Engineer: The target is an ASCH domain-containing protein from Vibrio, possibly just one domain of it, and the design is a 69-residue minibinder.

Target: MNTTLQTPKLHNVKIKPEYLNAVVDGKKNFEIRKNDRGYRVGDRVRMSDGDRFVIVRIKYITDYAQTDNHIVFSFDWIQGGIEQIRKQDEAPKMGADSSMKAFVLCQDCLKVMHYTHERHNEDEFCTCGGQLCGCDDCQSEAAKRVVSGAKVFV

Starting binder: QRRLSSRERQFVIQLVEQLNRLLQEGDYSVLSPEEIEWMNRLYEQMPEEMREYLEERGIPERFGFRRRR

Computed backbone of the complex, before any changes:
């Protein structure tokens, strides 16, 4: 019942590009990993192929039919993007009004996500591979979708 | 072999269905060797009624399972 609630951990792992493609395309929502990191339901996993990344949230874990010291977990997509390299050479995209954004909207599948002003997540990609946008028109569209019941992702 | 909970049963069924779709697309390079071995163990270890359920849905032994008939 009650254990002290712990802040969900973020696990950073590597993944081959072809395996990441299946996750990004929505064709695979599970991973098999050695159980050496204390994976728990509710934790986040950041999977990177060196060029792209996806962050997912663990929904279910089991060791059914696994070899010793392995687990399989299923997950839901949270966000994705391009790995940051030498970003210090570019001017930040933060403008005065970027702190007022509430959402980013995928240009392809129209999924709505919370805007994270600390990371300027407009530079990230949706799990469908579409580009995210936080412009005024997309804020309005995202708000309409939220009012109509659309889930807002983190 | 332990008894599967309803939640584990649904999880296993969903995973097998995902794997079947990936294999039918002919791009099995997106499956790691560990995932392939796990599929074989799943098929061998799952309760017979669950295997029958999956077979009724048209999911063939061509999932990369080692034991075929």
């Amino acid at each position: 019942m009650n254990t002290t609630l712990q802040t969900p951990k973020l696990h950073n792992v590597k993944i081959k590009p072809e395996y990441l493609n299946a996750v990004v395309d929505g064709k695979k929502n599970f991973e098999i990993r050695k159980n050496d990191r204390g994976y728990r339901v509710g934790d986040r996993v950041r999977m990177s192929d060196g060029d792209r990344f996806v962050i997912v949230r663990i929904k279910y874990i089991t060791d059914y039919a696994q070899t010793d010291n392995h687990i399989v977990f299923s997950f839901d997509w949270i966000q994705g993007g391009i790995e940051q390299i030498r970003k210090q050479d570019e001017a930040p995209k933060m403008g005065a009004d970027s702190s007022m954004k509430a959402f980013v909207l995928c240009q392809d599948c129209l999924k709505v996500m919370h805007y994270t002003h600390e990371r300027h997540n407009e530079d990230e990609f949706c799990t469908c591979g579409g580009q995210l946008c936080g412009c005024d028109d997309c804020q309005s569209e995202a708000a309409k979708r939220v009012v109509s019941g659309a889930k807002v992702f983190v | 072999q332990r008894r599967l909970s309803s939640r584990e049963r649904q999880f296993v069924i969903q995973l097998v269905e995902q794997l079947n779709r990936l294999l039918q697309e002919g791009d099995y390079s997106v499956l790691s060797p560990e995932e392939i071995e796990w599929m074989n163990r799943l098929y061998e270890q799952m309760p017979e009624e669950m295997r029958e359920y999956l077979e009724e849905r048209g999911i063939p032994e061509r999932f990369g399972f080692r034991r075929r008939r």

What does the site look like?

Analyst: The binder's first and second helices cover target strands carrying F30, I32, Y60, T62 and V72, flanked by loops at K27–N29 and D63–T67. Every structure and binding effect here is a computational prediction, not a measurement.

Engineer: The first design is F11L/L42G. In helix 1, F11 packs against target Y60, T62, V72, F73 and S74; in helix 2, L42 meets target Y64 and A65. Is binding gained or reduced?

Analyst: Sharply reduced, in the prediction, and no reliable pose emerges. Leucine may underfill the ring's space and glycine may loosen the helix, but the effects can't be separated.

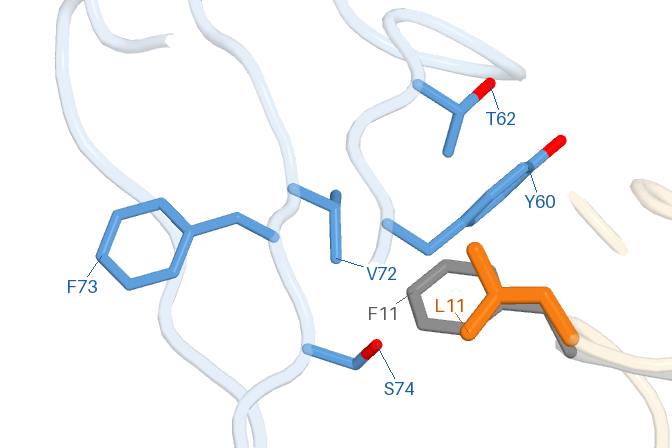
F11L beside target Y60, T62, V72, F73 and S74, with the old side chain gray, the new one orange and the target blue. Each close-up shows one of several predicted models, with close polar atoms joined by dashes; a bond that most other predictions lack is treated as absent in the text.

Engineer: Next is L4I/W38F. Loop residue L4 touches target Y64. W38, in helix 2, contacts target I32, A65, Q66 and V72 and hydrogen-bonds to Y64's backbone. Is binding preserved?

Analyst: Preserved and improved, as modelled, so this becomes the current lead. Both residues keep their packing partners, and binder V12 now reaches target Y64. F38 lacks the hydrogen bond, which suggests it is dispensable, though neither mutation can take sole credit.

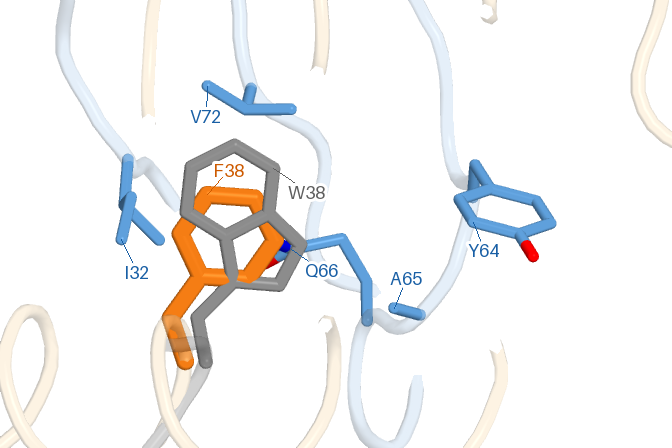
W38F with target I32, Y64, A65, Q66 and V72.

Engineer: In helix 1, R7 rests on target Y60. In helix 2, E35 forms a salt bridge with target K28 and touches F30, near the like-charged E31. Is R7K/E35R an upgrade?

Analyst: No, a large predicted downgrade, without a dependable pose. Arginine at 35 would face target K28 with the same charge, a plausible cause, though R7K may contribute.

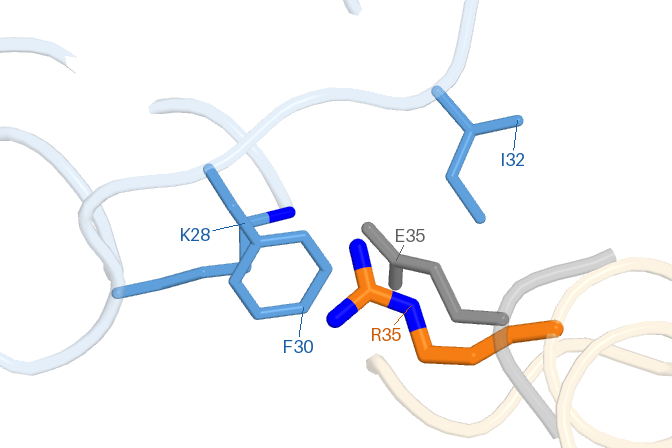
E35R laid onto the earlier design's pose, near target K28, F30 and I32.

Engineer: Rate L42A, which trims the leucine lying against target Y64 and A65.

Analyst: Beneficial, most likely, and it becomes the current lead. Alanine only grazes those residues, but binder E8, Q18 and L22 gain packing on target Y64, F30 and A22 respectively, while E8 and F38 shed other contacts. A small, helix-friendly side chain may let the binder settle better.

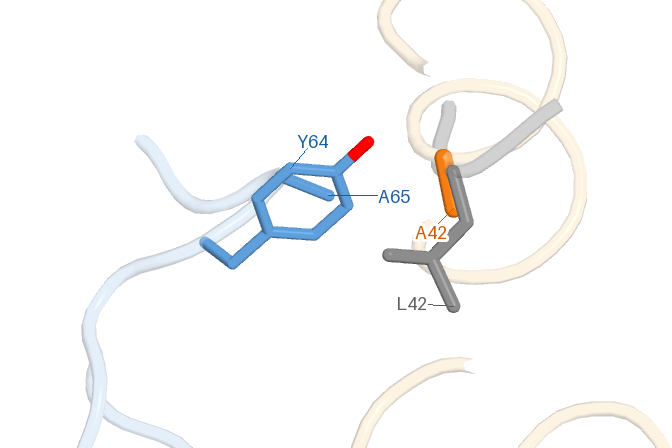
L42A beside target Y64 and A65.

Engineer: Loop residue S29 brushes target E18 and Y19. R41, in helix 2, packs on target A65 and hydrogen-bonds to T67. S29D/R41E: keep or toss?

Analyst: Toss; predicted binding worsens. D29 has no stable contact, E41 retains only target A65, and binder R2 loses its packing on Y64. Aspartate near target E18 could be repelled, but the pair leaves that uncertain.

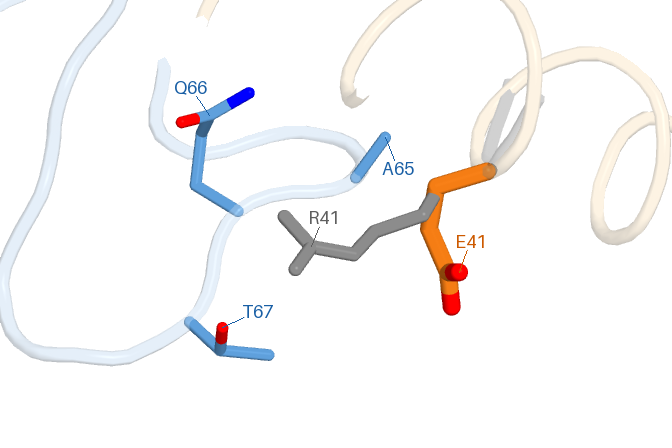
R41E with target A65, Q66 and T67.

Engineer: R2, in the opening loop, pairs with target D63 and leans on Y64. F38 contacts target I32 and A65. Report the expected outcome of R2Q/F38M.

Analyst: Likely much impaired relative to the current lead, with no trustworthy pose. Giving up a salt bridge or swapping a rigid ring for a flexible chain could each be responsible.

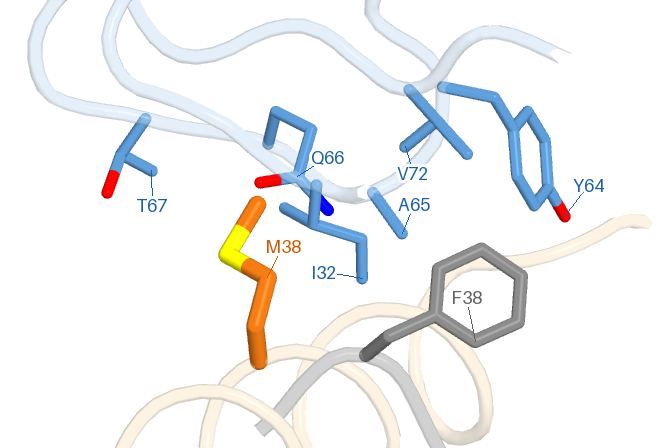
F38M laid onto the earlier design's pose, among target I32, Y64, A65, Q66, T67 and V72.

Engineer: F11 now sits among target F30, Y60, T62, V72 and S74, and E35 still pairs with K28. Is binding gained or reduced with F11W/E35H?

Analyst: Greatly reduced, the prediction says. W11 keeps only target Y60 and S74, perhaps being too bulky to seat. H35 hydrogen-bonds to target K28 and F30's backbone and touches more residues, but the salt bridge is gone. Either change could dominate.

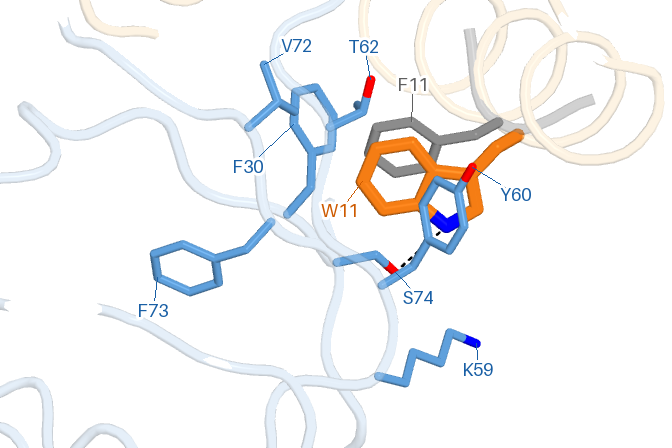
F11W with target F30, K59, Y60, T62, V72, F73 and S74.

Engineer: L15, in helix 1, touches target F30; E34, in helix 2, touches target I32. Is binding preserved in L15V/E34L?

Analyst: Preserved and predicted to improve, making this the current lead. V15 holds target F30, L34 reaches H70 as well as I32, and binder F38 regains V72. Leucine plausibly suits that nonpolar patch better than a charge does, though V15 may help too.

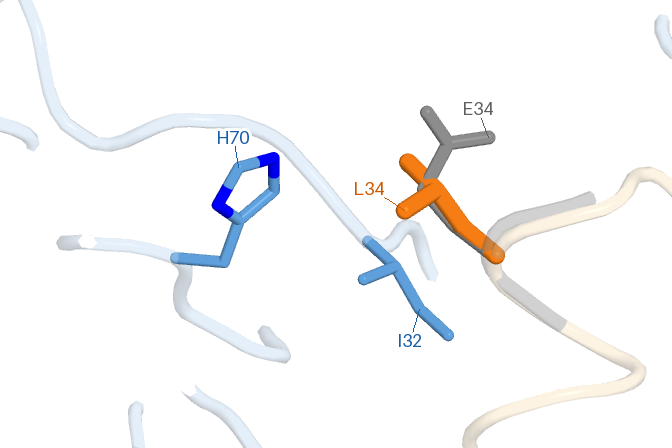
E34L beside target I32 and H70.

Engineer: Binder V30, in the loop between the helices, just skims target Y19. Is V30A an upgrade?

Analyst: No, more of a sidegrade in predicted binding, so the current lead stands. Alanine skims the same tyrosine, suggesting this side chain contributes little.

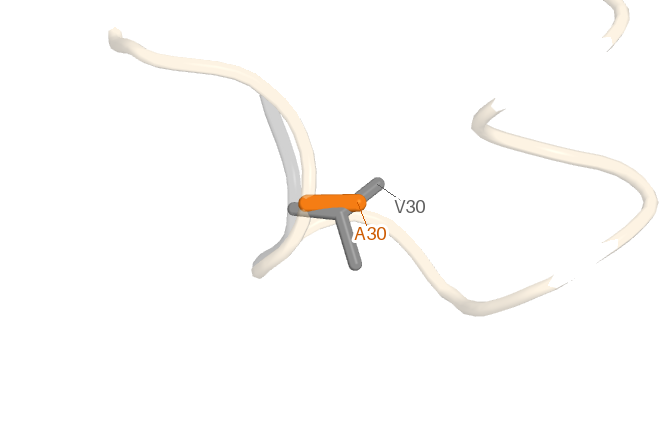
V30A, with no target residue close enough to draw.

Engineer: Rate R41E alone. The arginine now packs against target A65 and T67.

Analyst: Neutral, most likely, and it isn't carried forward. Glutamate keeps only target A65, so the positive charge seems unnecessary. That casts suspicion on S29D in the earlier pair, although the background has since changed.

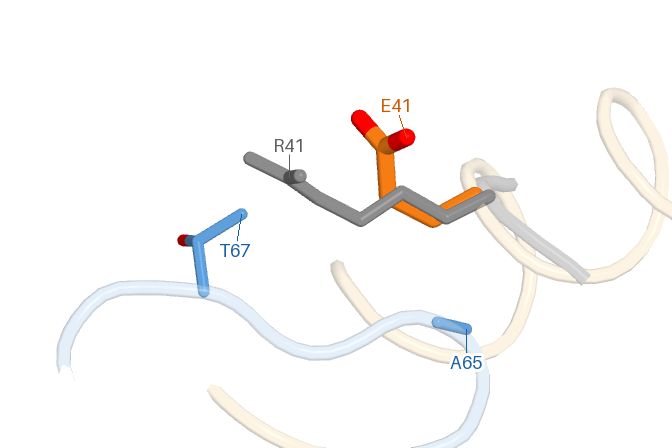
R41E beside target A65 and T67.

Engineer: In the binder's loops, D27 has no lasting target contact, while M46's backbone hydrogen-bonds to target Y64. D27E/M46I: keep or toss?

Analyst: Toss; modelled binding worsens. E27 stays unengaged, the pose shifts, I46 loses the hydrogen bond and binder E8 leaves target Y64. Isoleucine's branching may constrain the backbone, though D27E could act indirectly.

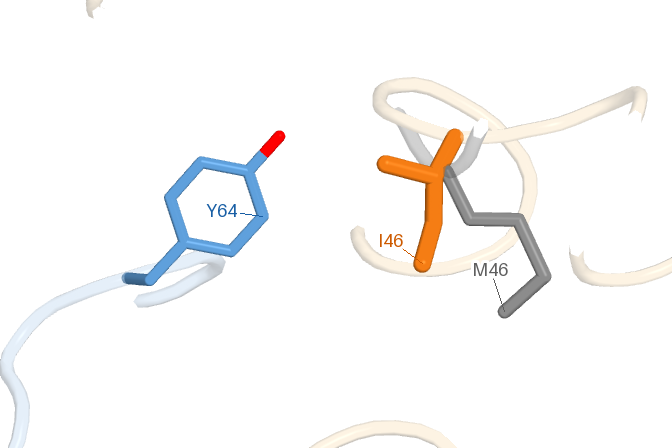
M46I next to target Y64.

Engineer: Q18, in helix 1, hydrogen-bonds to target N29, backbone included, and rests on F30. Report the expected outcome of Q18L.

Analyst: Likely severely impaired, with no credible pose. Leucine is similar in size but has no amide for hydrogen bonding, so those bonds probably help anchor the helix.

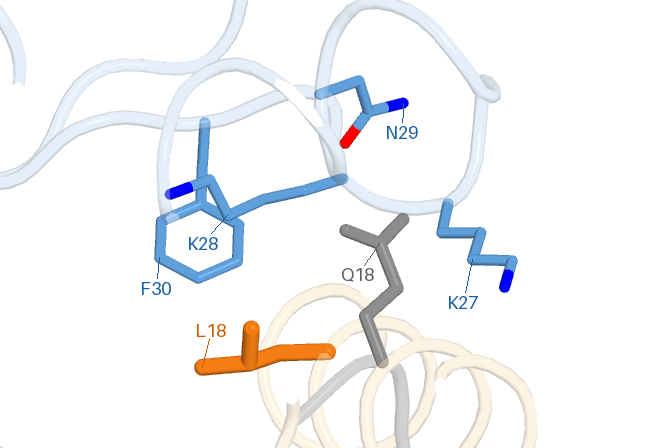
Q18L laid onto the earlier design's pose, near target K27, K28, N29 and F30.

Engineer: L34 covers target I32 and H70, and F38 covers target I32, A65 and V72. Is binding gained or reduced with L34N/F38Y?

Analyst: Heavily reduced, as computed. N34 loses target H70, while Y38 keeps its partners and adds Q66. The backbone bond to target Y64 passes from binder M46 to Q45. Both mutations bring polar groups onto a largely nonpolar patch, where shedding water may be costly.

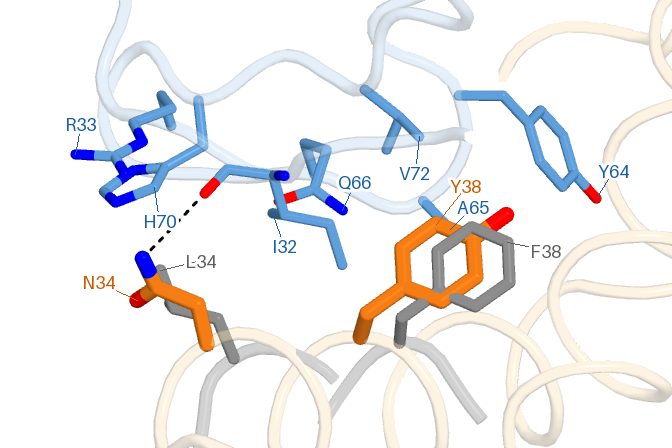
F38Y and L34N with target I32, R33, Y64, A65, Q66, H70 and V72.

Engineer: E8, in helix 1, hydrogen-bonds to target T62 and packs on T62 and Y64. Is binding preserved with E8W?

Analyst: No, it's predicted to fall. W8 keeps the hydrogen bond and target Y64, and new hydrogen bonds appear elsewhere. But binder R2 loses its salt bridge to target D63 and I4 leaves Y64, so the large ring may be displacing the opening loop.

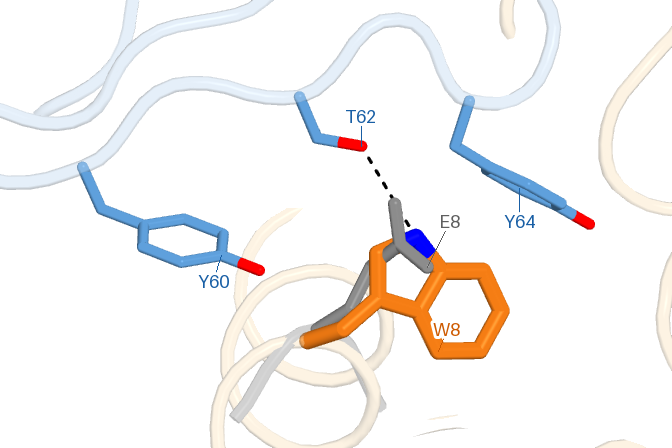
E8W beside target Y60, T62 and Y64.

Engineer: R2 forms a salt bridge with target D63, and E35 with target K28. Is R2M/E35R an upgrade?

Analyst: No, a steep predicted downgrade, and the pose is unresolved. Neither salt bridge can form, and position 35 again sets a positive charge against target K28. Their separate costs remain unknown.

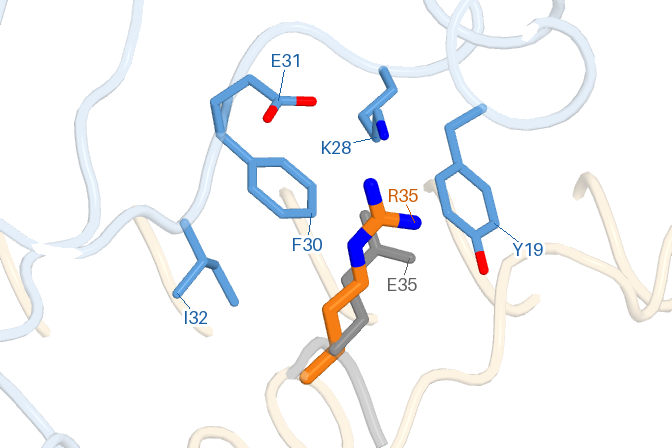
E35R laid onto the earlier design's pose, with target Y19, K28, F30, E31 and I32.

Engineer: Rate L22Y. This helix 1 leucine lies against target A22 and K27.

Analyst: Harmful, most likely. Tyrosine touches target K27 and K28 but leaves A22, suggesting that the ring fits less well where a compact nonpolar side chain sat.

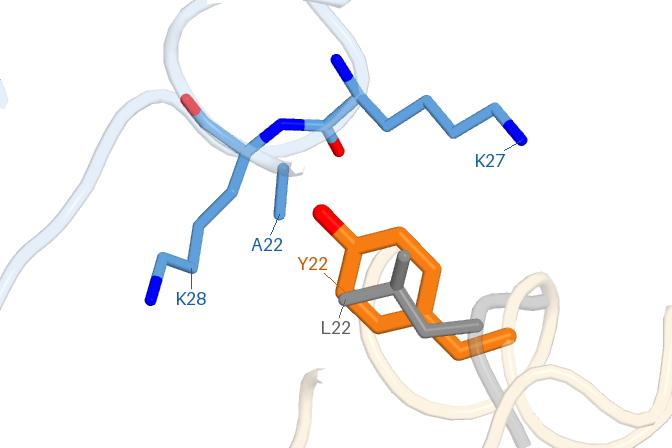
L22Y with target A22, K27 and K28.

Engineer: V15 packs against target F30. V15M: keep or toss?

Analyst: Either; predicted binding is about the same, so valine stays. Methionine keeps target F30 and reaches V72, but binder F38 loses V72, which may simply trade one contact for another.

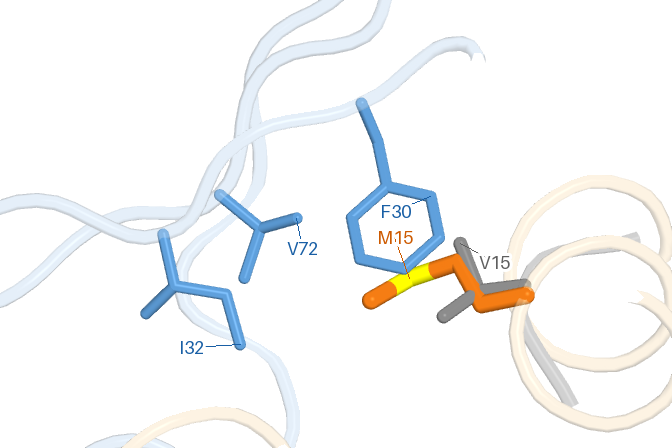
V15M among target F30, I32 and V72.

Engineer: F11 still occupies the patch around target F30, Y60 and V72, and L22 touches target A22 and K27. Report the expected outcome of F11Y/L22T.

Analyst: Likely impaired relative to the current lead. Y11 contacts target K59, Y60 and S74, giving up F30, T62 and V72, perhaps because its hydroxyl resists burial. T22 hardly reaches target K27. Either loss could explain it.

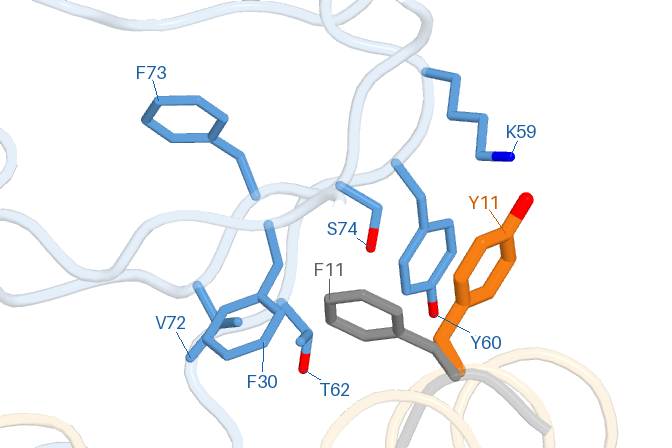
F11Y with target F30, K59, Y60, T62, V72, F73 and S74.

Engineer: R41 lies against target A65 and T67. Is binding gained or reduced with R41P?

Analyst: Strongly reduced, in the prediction. Proline scarcely meets target A65, and binder F38 loses that contact. Since glutamate is tolerated here, proline probably hurts by distorting helix 2.

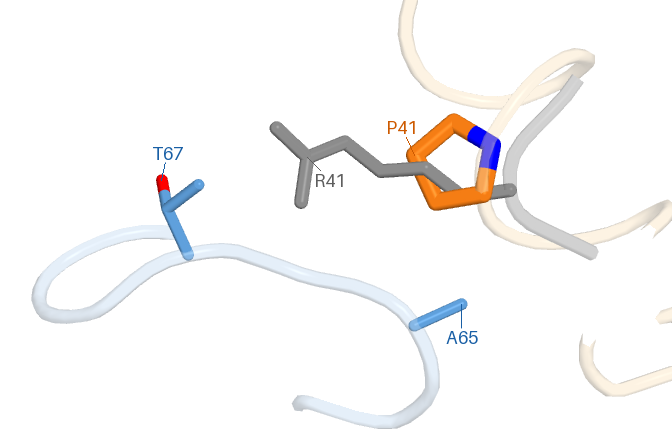
R41P beside target A65 and T67.

Engineer: Which design is best overall?

Analyst: The one carrying L4I/L15V/E34L/W38F/L42A. It is predicted to bind far better than the start, with a confidently modelled interface.

Final binder: QRRISSRERQFVIQVVEQLNRLLQEGDYSVLSPLEIEFMNRAYEQMPEEMREYLEERGIPERFGFRRRR

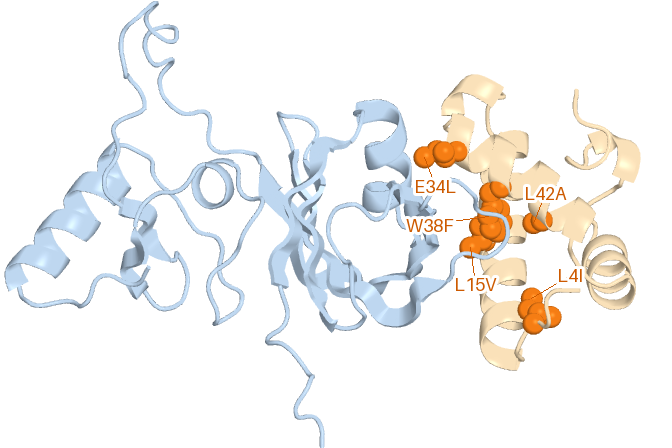
The final complex, target pale blue and binder pale orange, with side chains that differ from the start as orange spheres.

Engineer: So what does this target want from a binder?

Analyst: The predictions favor a nonpolar core with polar anchors around it. The core uses phenylalanine at binder positions 11 and 38 against target F30, I32, Y60 and V72, leucines at 22 and 34, valine or methionine at 15, and a small alanine at 42. Around it, Q18 bonds to target N29, E35 pairs with K28, R2 pairs with D63, and I4, E8 and M46 gather at Y64. The evidence for Q18 is direct, while that for positions 2, 4, 11, 34, 35, 38 and 46 comes from paired mutations.

Position 30 tolerates alanine, and 41 tolerates a charge reversal. The predictions argue against large rings at 8 or 22, leucine at 18 and proline at 41, and less directly against glycine at 42, polar groups in the core and a positive charge facing target K28.